Q: What is the target, and where is the site?

A: It is a ubiquitin-60S ribosomal protein L40-like sequence from Batoidea, possibly a single domain. The site covers a helix, the loop and strand that follow it, and another loop nearby.

Q: The target sequence is MGKTYQVFVNGLKGKTNTIDIGESEDDFKRMTVLSLKKKVVEKVLSEVGDTCDLRLLFSNEQLEDKKTLADYGIQDRSTILAVLGLVGGGMYSE

The starting binder, a nanobody numbered sequentially along its chain, is QVQLQESGGGLVQAGGSLRLSCAASGSSFSTYDAGWYRQAPGKEREFVATIYSEGSTSYADSVKGRFTISRDNAKNTVYLQMNSLKPEDTAVYYCAVIRLSRGGSGRIEVYWGQGTQVTVSS

In silico complex, binder last:
């Protein structure tokens, strides 16, 4: 059962970013939203370049940092929307 | 509020090693994640390595097994040990520190250094 669990993240400058979570279903299910956000930041930091706000959404529900991927029913290869906001409260979404 | 100064770059032959340092000024360094990014001429800046505030690490596939990131919170410093260097590693290396605010809008605080040149000759 050697498989890489991953999610897709849309909404960042017209790109879909693939985020590798791990090779264990248990690690995937137990991953917190905060940890996922850190992986997303790692992928896009060179493009963001500056202080901003990041929110993640799944099925139109905003993901809370302390909850896990399993809490939202997020599965391998699910698609998550990332929304970047300007510092000071503006919102960018594509 | 955080200022970063990289050092340790230079010219090295393929197969050689370099150790980069990034000294941070300001308070609360231990609460930030820290990382290294690099940019080769004519290319976009790319991820190299991150060390998180809780101590775990992540590496780009192209450097796994050759590069090691570490941090010394007492000295407000993050390091990148680069071994088995290749000409493809030639780039300006940038230090970054990042913090995500918990529980809120997900504010990403980002601070960058000015970069240090690494040149690997064949």

How do they meet?

A: All structures and binding effects here are computed rather than measured. The binder's CDR1, CDR2 and framework face the target helix around K38, E42 and L45, while CDR3 runs along the target strand from T51 to L54. The starting design is the initial running best.

Q: What does I to W at position 108 do?

A: Predicted binding is about the same. This CDR3 residue keeps its backbone hydrogen bond to target C52, and the larger ring trades target L54 for L34, K37 and K38. Binder L100 loses L34 and K37, which may cancel the gain. I108 stays.

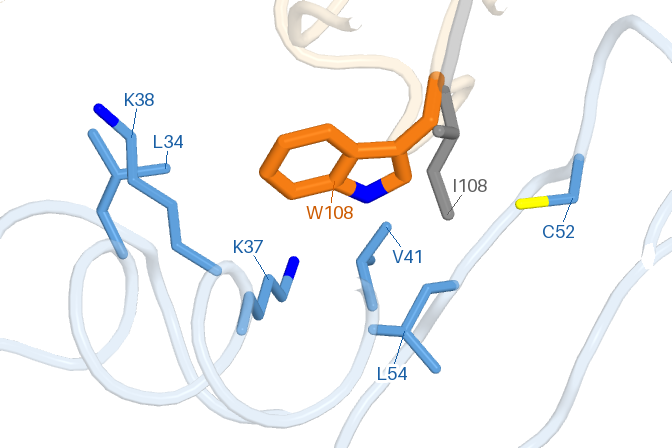
I to W at position 108 near target L34, K37, K38 and V41, with the old side chain gray, the new orange and the target blue. Dashes in these pictures mark polar contacts in a single prediction; some don't hold up in repeat predictions, and the text doesn't count them.

Q: And V to L at position 110, also in CDR3?

A: Predicted binding is much weaker, so V110 stays. Valine lies against target L45 and D50, its backbone hydrogen-bonded to T51. The mutant has no reliable placement, leaving the cause unclear.

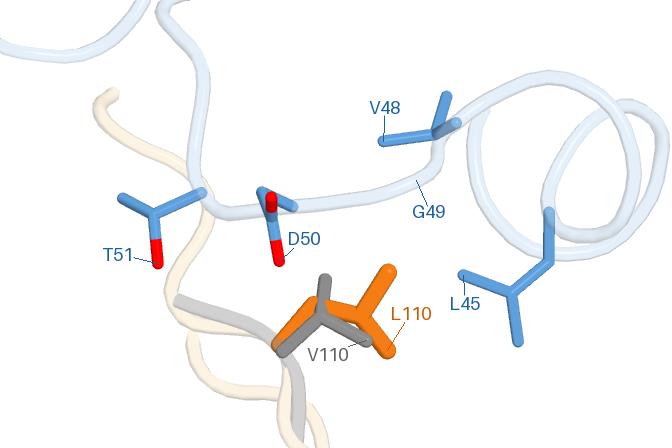
V to L at position 110, with target L45, D50 and T51.

Q: What about R to K at position 102?

A: Predicted binding is essentially unchanged. This CDR3 arginine only grazes target L34, and lysine only grazes D65, so a swap that preserves charge probably matters little. R102 remains.

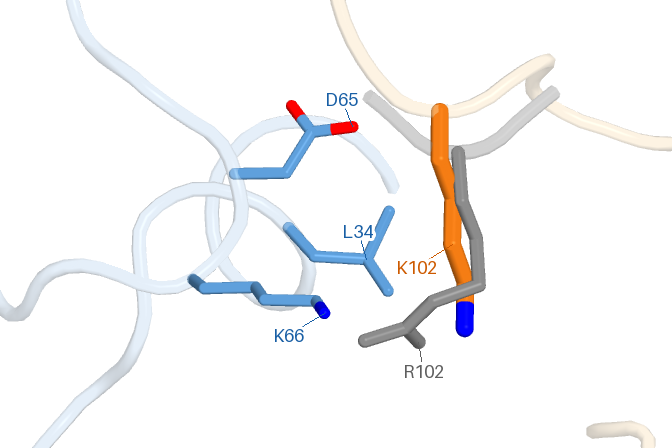
R to K at position 102, with target L34, D65 and K66.

Q: Suppose I to F at position 98 accompanies V to L at position 110?

A: Predicted binding is stronger, and this mutant becomes the running best. In CDR3, F98 adds target V41 to isoleucine's contact with L45, while L110 keeps L45 but loses D50 and T51. Binder T50 gains a hydrogen bond to target E42. Since L110 alone fares badly, the ring may fill the hydrophobic patch in a way that accommodates it, though F98 is not tested alone.

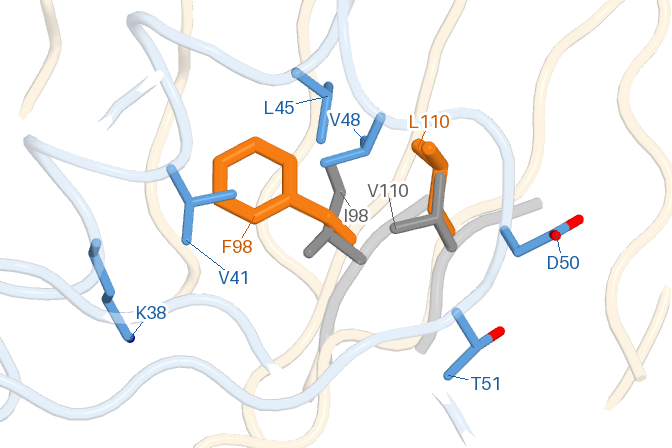
I to F at position 98 and V to L at position 110, with target V41 and L45.

Q: How does S to V at position 58 fare?

A: Predicted binding is weaker. This CDR2 serine hydrogen-bonds to target E42, whereas valine can only rest against it. The carboxylate probably misses its polar partner, and S58 is kept.

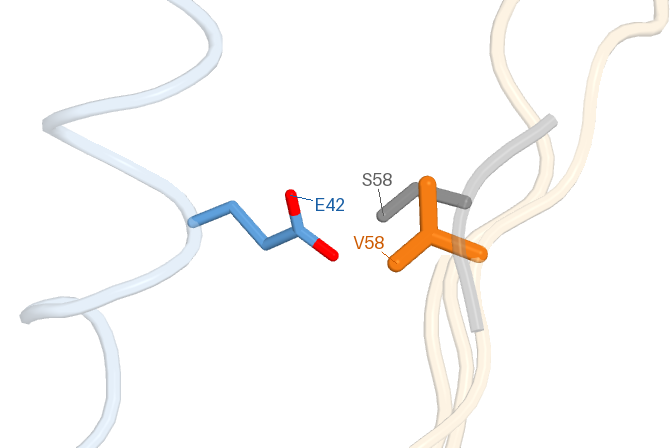
S to V at position 58, with target E42.

Q: And F to H at position 98?

A: It weakens predicted binding, so F98 stays. Histidine still reaches target V41 and L45, but a polar ring likely suits them less well. Binder D33 also loses its salt bridge to target K38, and binder T50 its hydrogen bond to E42.

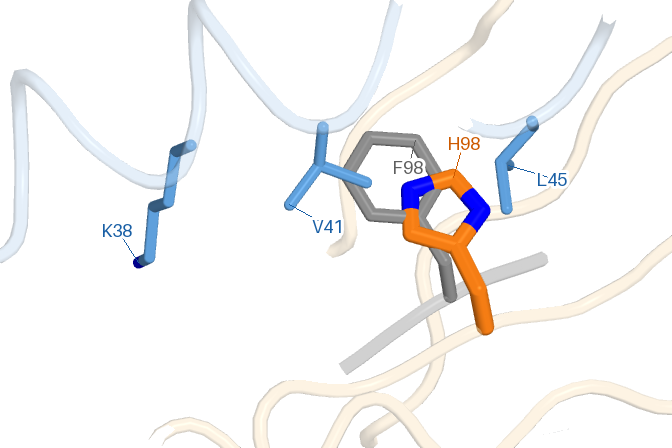
F to H at position 98, with target K38, V41 and L45.

Q: What happens with S to F at position 58?

A: Predicted binding is far weaker, and no dependable pose emerges. Phenylalanine cannot supply serine's hydrogen bond to target E42 and may also crowd it. The substitution is dropped.

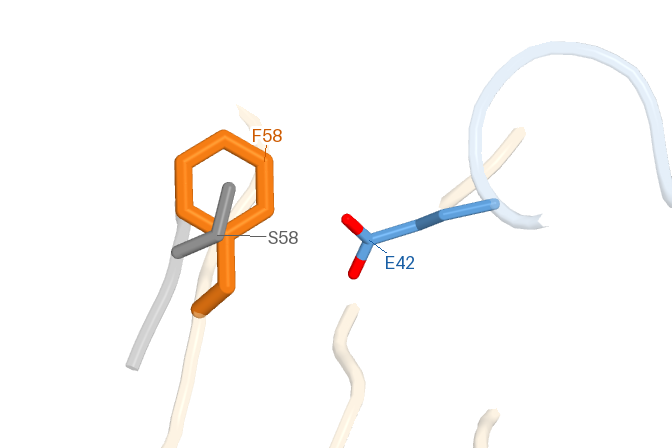
S to F at position 58, with target E42.

Q: And S to A at position 58?

A: Predicted binding is weaker, so serine stays. Alanine hardly reaches target E42. It removes the hydroxyl without adding bulk, which suggests the hydrogen bond itself matters.

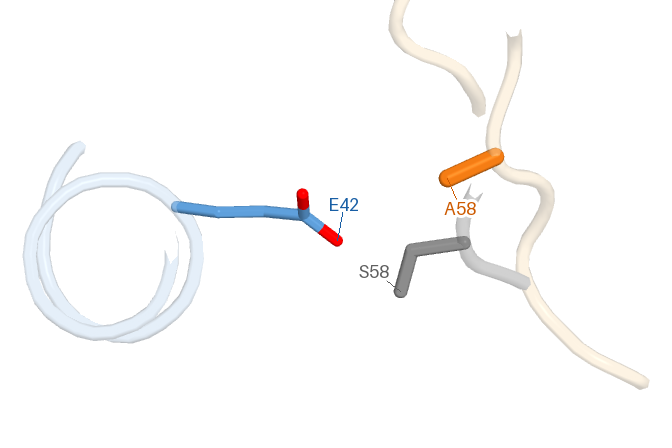
S to A at position 58, with target E42.

Q: What does I to W at position 108 do alongside F98 and L110?

A: Here predicted binding is stronger, making this the running best. Tryptophan keeps isoleucine's contacts with target V41 and C52 and adds L34, K37 and K38, displacing binder L100 from those lysines. Binder E54 gains a salt bridge to K38, while F98 reaches E42 and L110 reaches V48. The ring's value apparently depends on its neighbors.

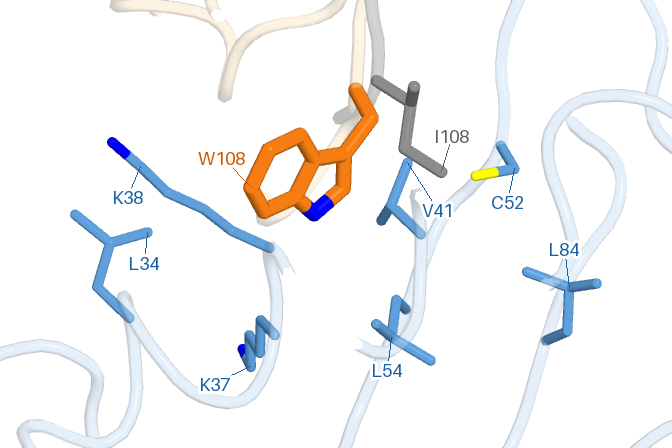
I to W at position 108, with target L34, K37, K38, V41 and C52.

Q: What of T to N at position 50 with E to R at position 109?

A: Predicted binding is much weaker, and neither is kept. In CDR2, asparagine loses threonine's hydrogen bond to target E42, while either residue at CDR3 position 109 only skims target D50. Binder S53 also loses its hydrogen bond to K38. These lost bonds may be responsible, but neither substitution is isolated.

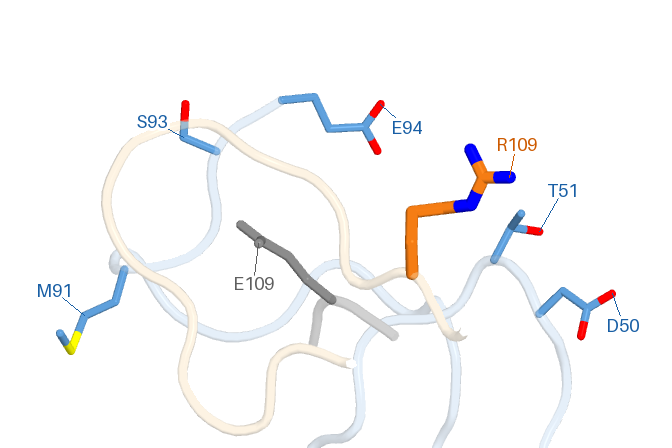
E to R at position 109, with target D50 and T51.

Q: And Y to D at position 52 with S to T at position 58?

A: The pair leaves predicted binding far weaker, without a trustworthy pose, and is discarded. Both original CDR2 residues hydrogen-bond to target E42, and Y52 also leans on K38. Aspartate might repel E42, though threonine could share the blame.

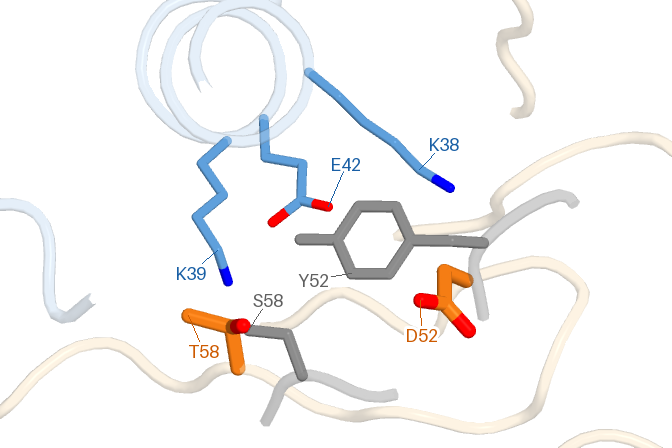
Y to D at position 52 and S to T at position 58, with target K38, K39 and E42.

Q: How about W to I at position 108 with L to I at position 110?

A: Predicted binding is comparable, so the running best holds. I108 gives up target L34, K37 and K38 but gains L54; I110 loses V48 and a backbone bond to D50. Binder R45 and W112 gain hydrogen bonds to target S46 and G49, perhaps compensating.

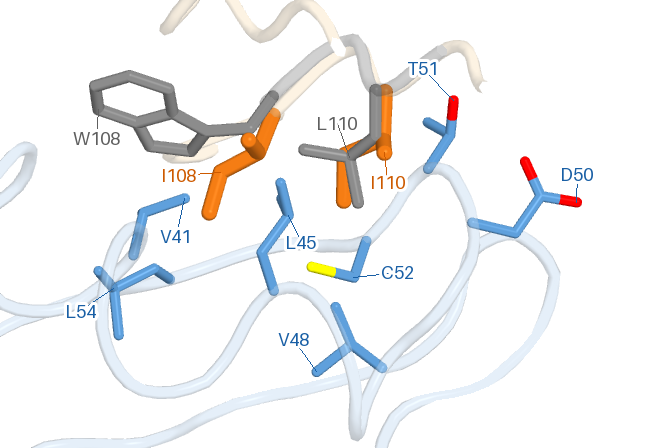
W to I at position 108 and L to I at position 110, with target V41, L45, V48 and L54.

Q: What does R to K at position 99 do?

A: It makes predicted binding much weaker, and R99 stays. Neither residue at this CDR3 position touches the target consistently. Binder R107 loses contact with target V87, but that hardly explains so large an effect.

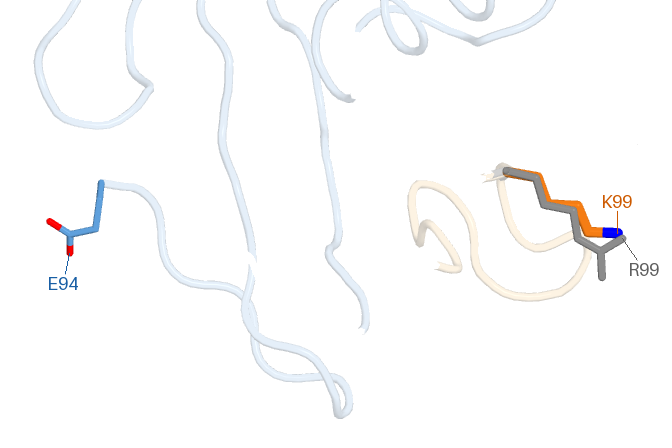
R to K at position 99, with target E94.

Q: And G to R at position 104?

A: Predicted binding is far weaker, so glycine remains. Neither holds a lasting target contact, although binder R107 gains packing against target D53. CDR3 may need glycine's backbone freedom to turn here.

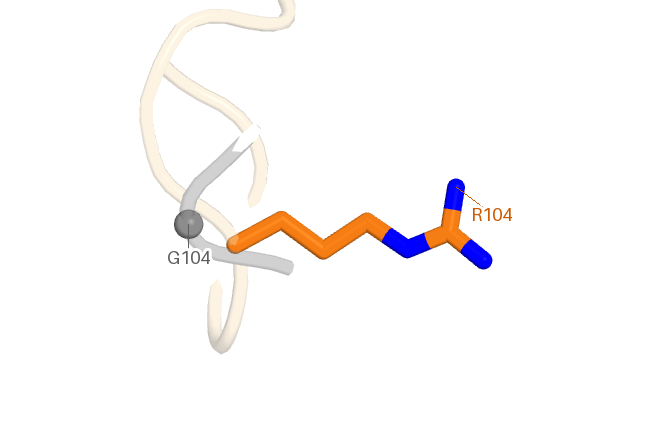
G to R at position 104, with no target residue near enough to draw.

Q: What about R to N at position 99?

A: Predicted binding is much weaker, with no reliable pose, and R99 is retained. As lysine also fares badly, positive charge alone seems insufficient; arginine may support the loop's shape.

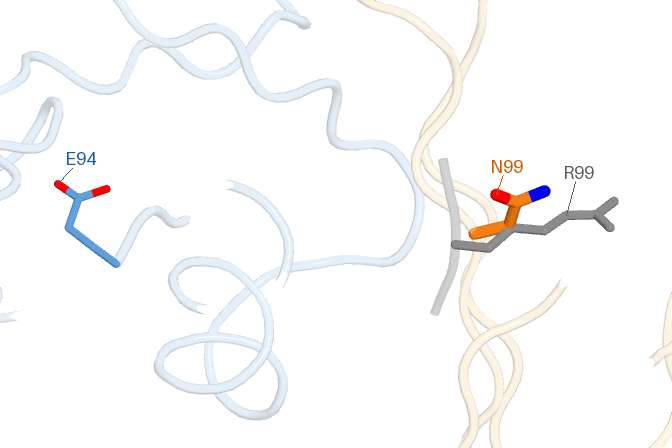
R to N at position 99, with target E94.

Q: And L to E at position 100?

A: Predicted binding is stronger, and the mutant becomes the running best. This CDR3 residue leaves target L34 and sits near D65, a like charge, while binder W108 loses its packing against C52. Binder G104 gains a backbone hydrogen bond to D65, so the loop may settle differently, but the contacts do not fully explain the gain.

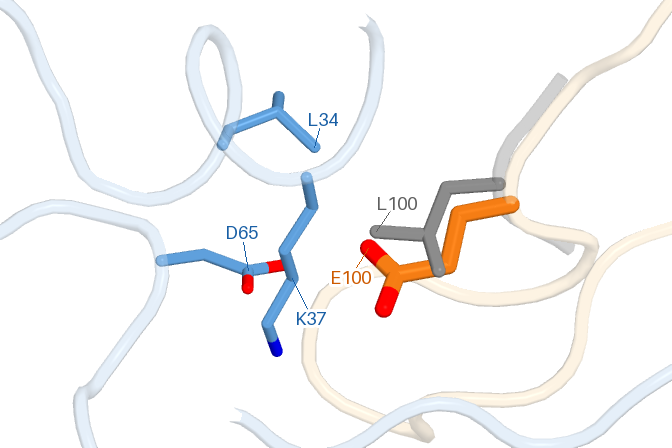
L to E at position 100, with target L34, K37 and D65.

Q: How does W to Y at position 108 fare?

A: Predicted binding is far weaker, so W108 stays. Tyrosine keeps target K37, V41 and the backbone bond to C52, but exchanges L34 and K38 for L54. Size alone is an unlikely explanation, since isoleucine is tolerated in earlier backgrounds; the hydroxyl may suit this hydrophobic spot poorly.

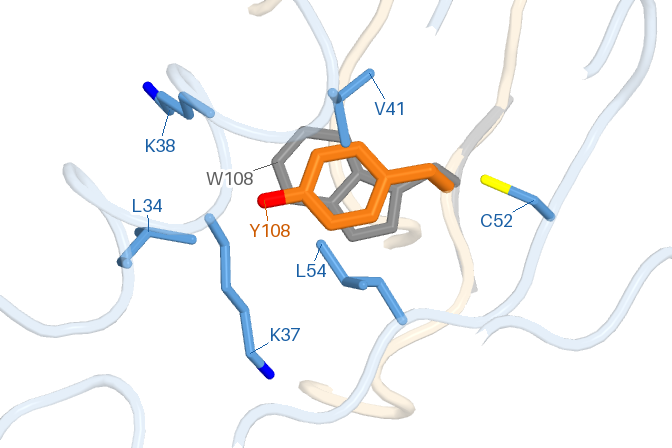
W to Y at position 108, with target L34, K37, K38, V41 and L54.

Q: Which design is best overall?

A: The one carrying F98, E100, W108 and L110, with a confidently modelled interface and much stronger predicted binding than the start. Its sequence is QVQLQESGGGLVQAGGSLRLSCAASGSSFSTYDAGWYRQAPGKEREFVATIYSEGSTSYADSVKGRFTISRDNAKNTVYLQMNSLKPEDTAVYYCAVFRESRGGSGRWELYWGQGTQVTVSS

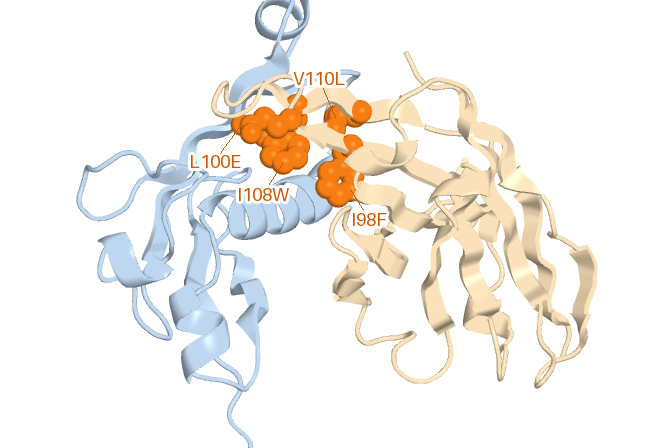
The final complex, with the target pale blue, the binder pale orange and the changed side chains as orange spheres.

Q: What does this target want from a binder?

A: The predictions favor hydrophobic cover over target V41 and L45: F98 together with L110, plus W108, although isoleucine at both 108 and 110 does comparably. They favor hydrogen-bond donors around target E42, supplied by binder T50, Y52 and S58, and acidic partners for K38, supplied by D33 and E54. CDR3 pairs its backbone with target D50, C52 and L54, while its R107 forms a salt bridge to D53. Glutamate is preferred over leucine at binder position 100, for uncertain reasons.

They disfavor nonpolar residues at binder position 58, histidine at 98, tyrosine at 108, and L110 without F98. They also favor keeping R99 and G104, which seem to matter beyond their direct contacts.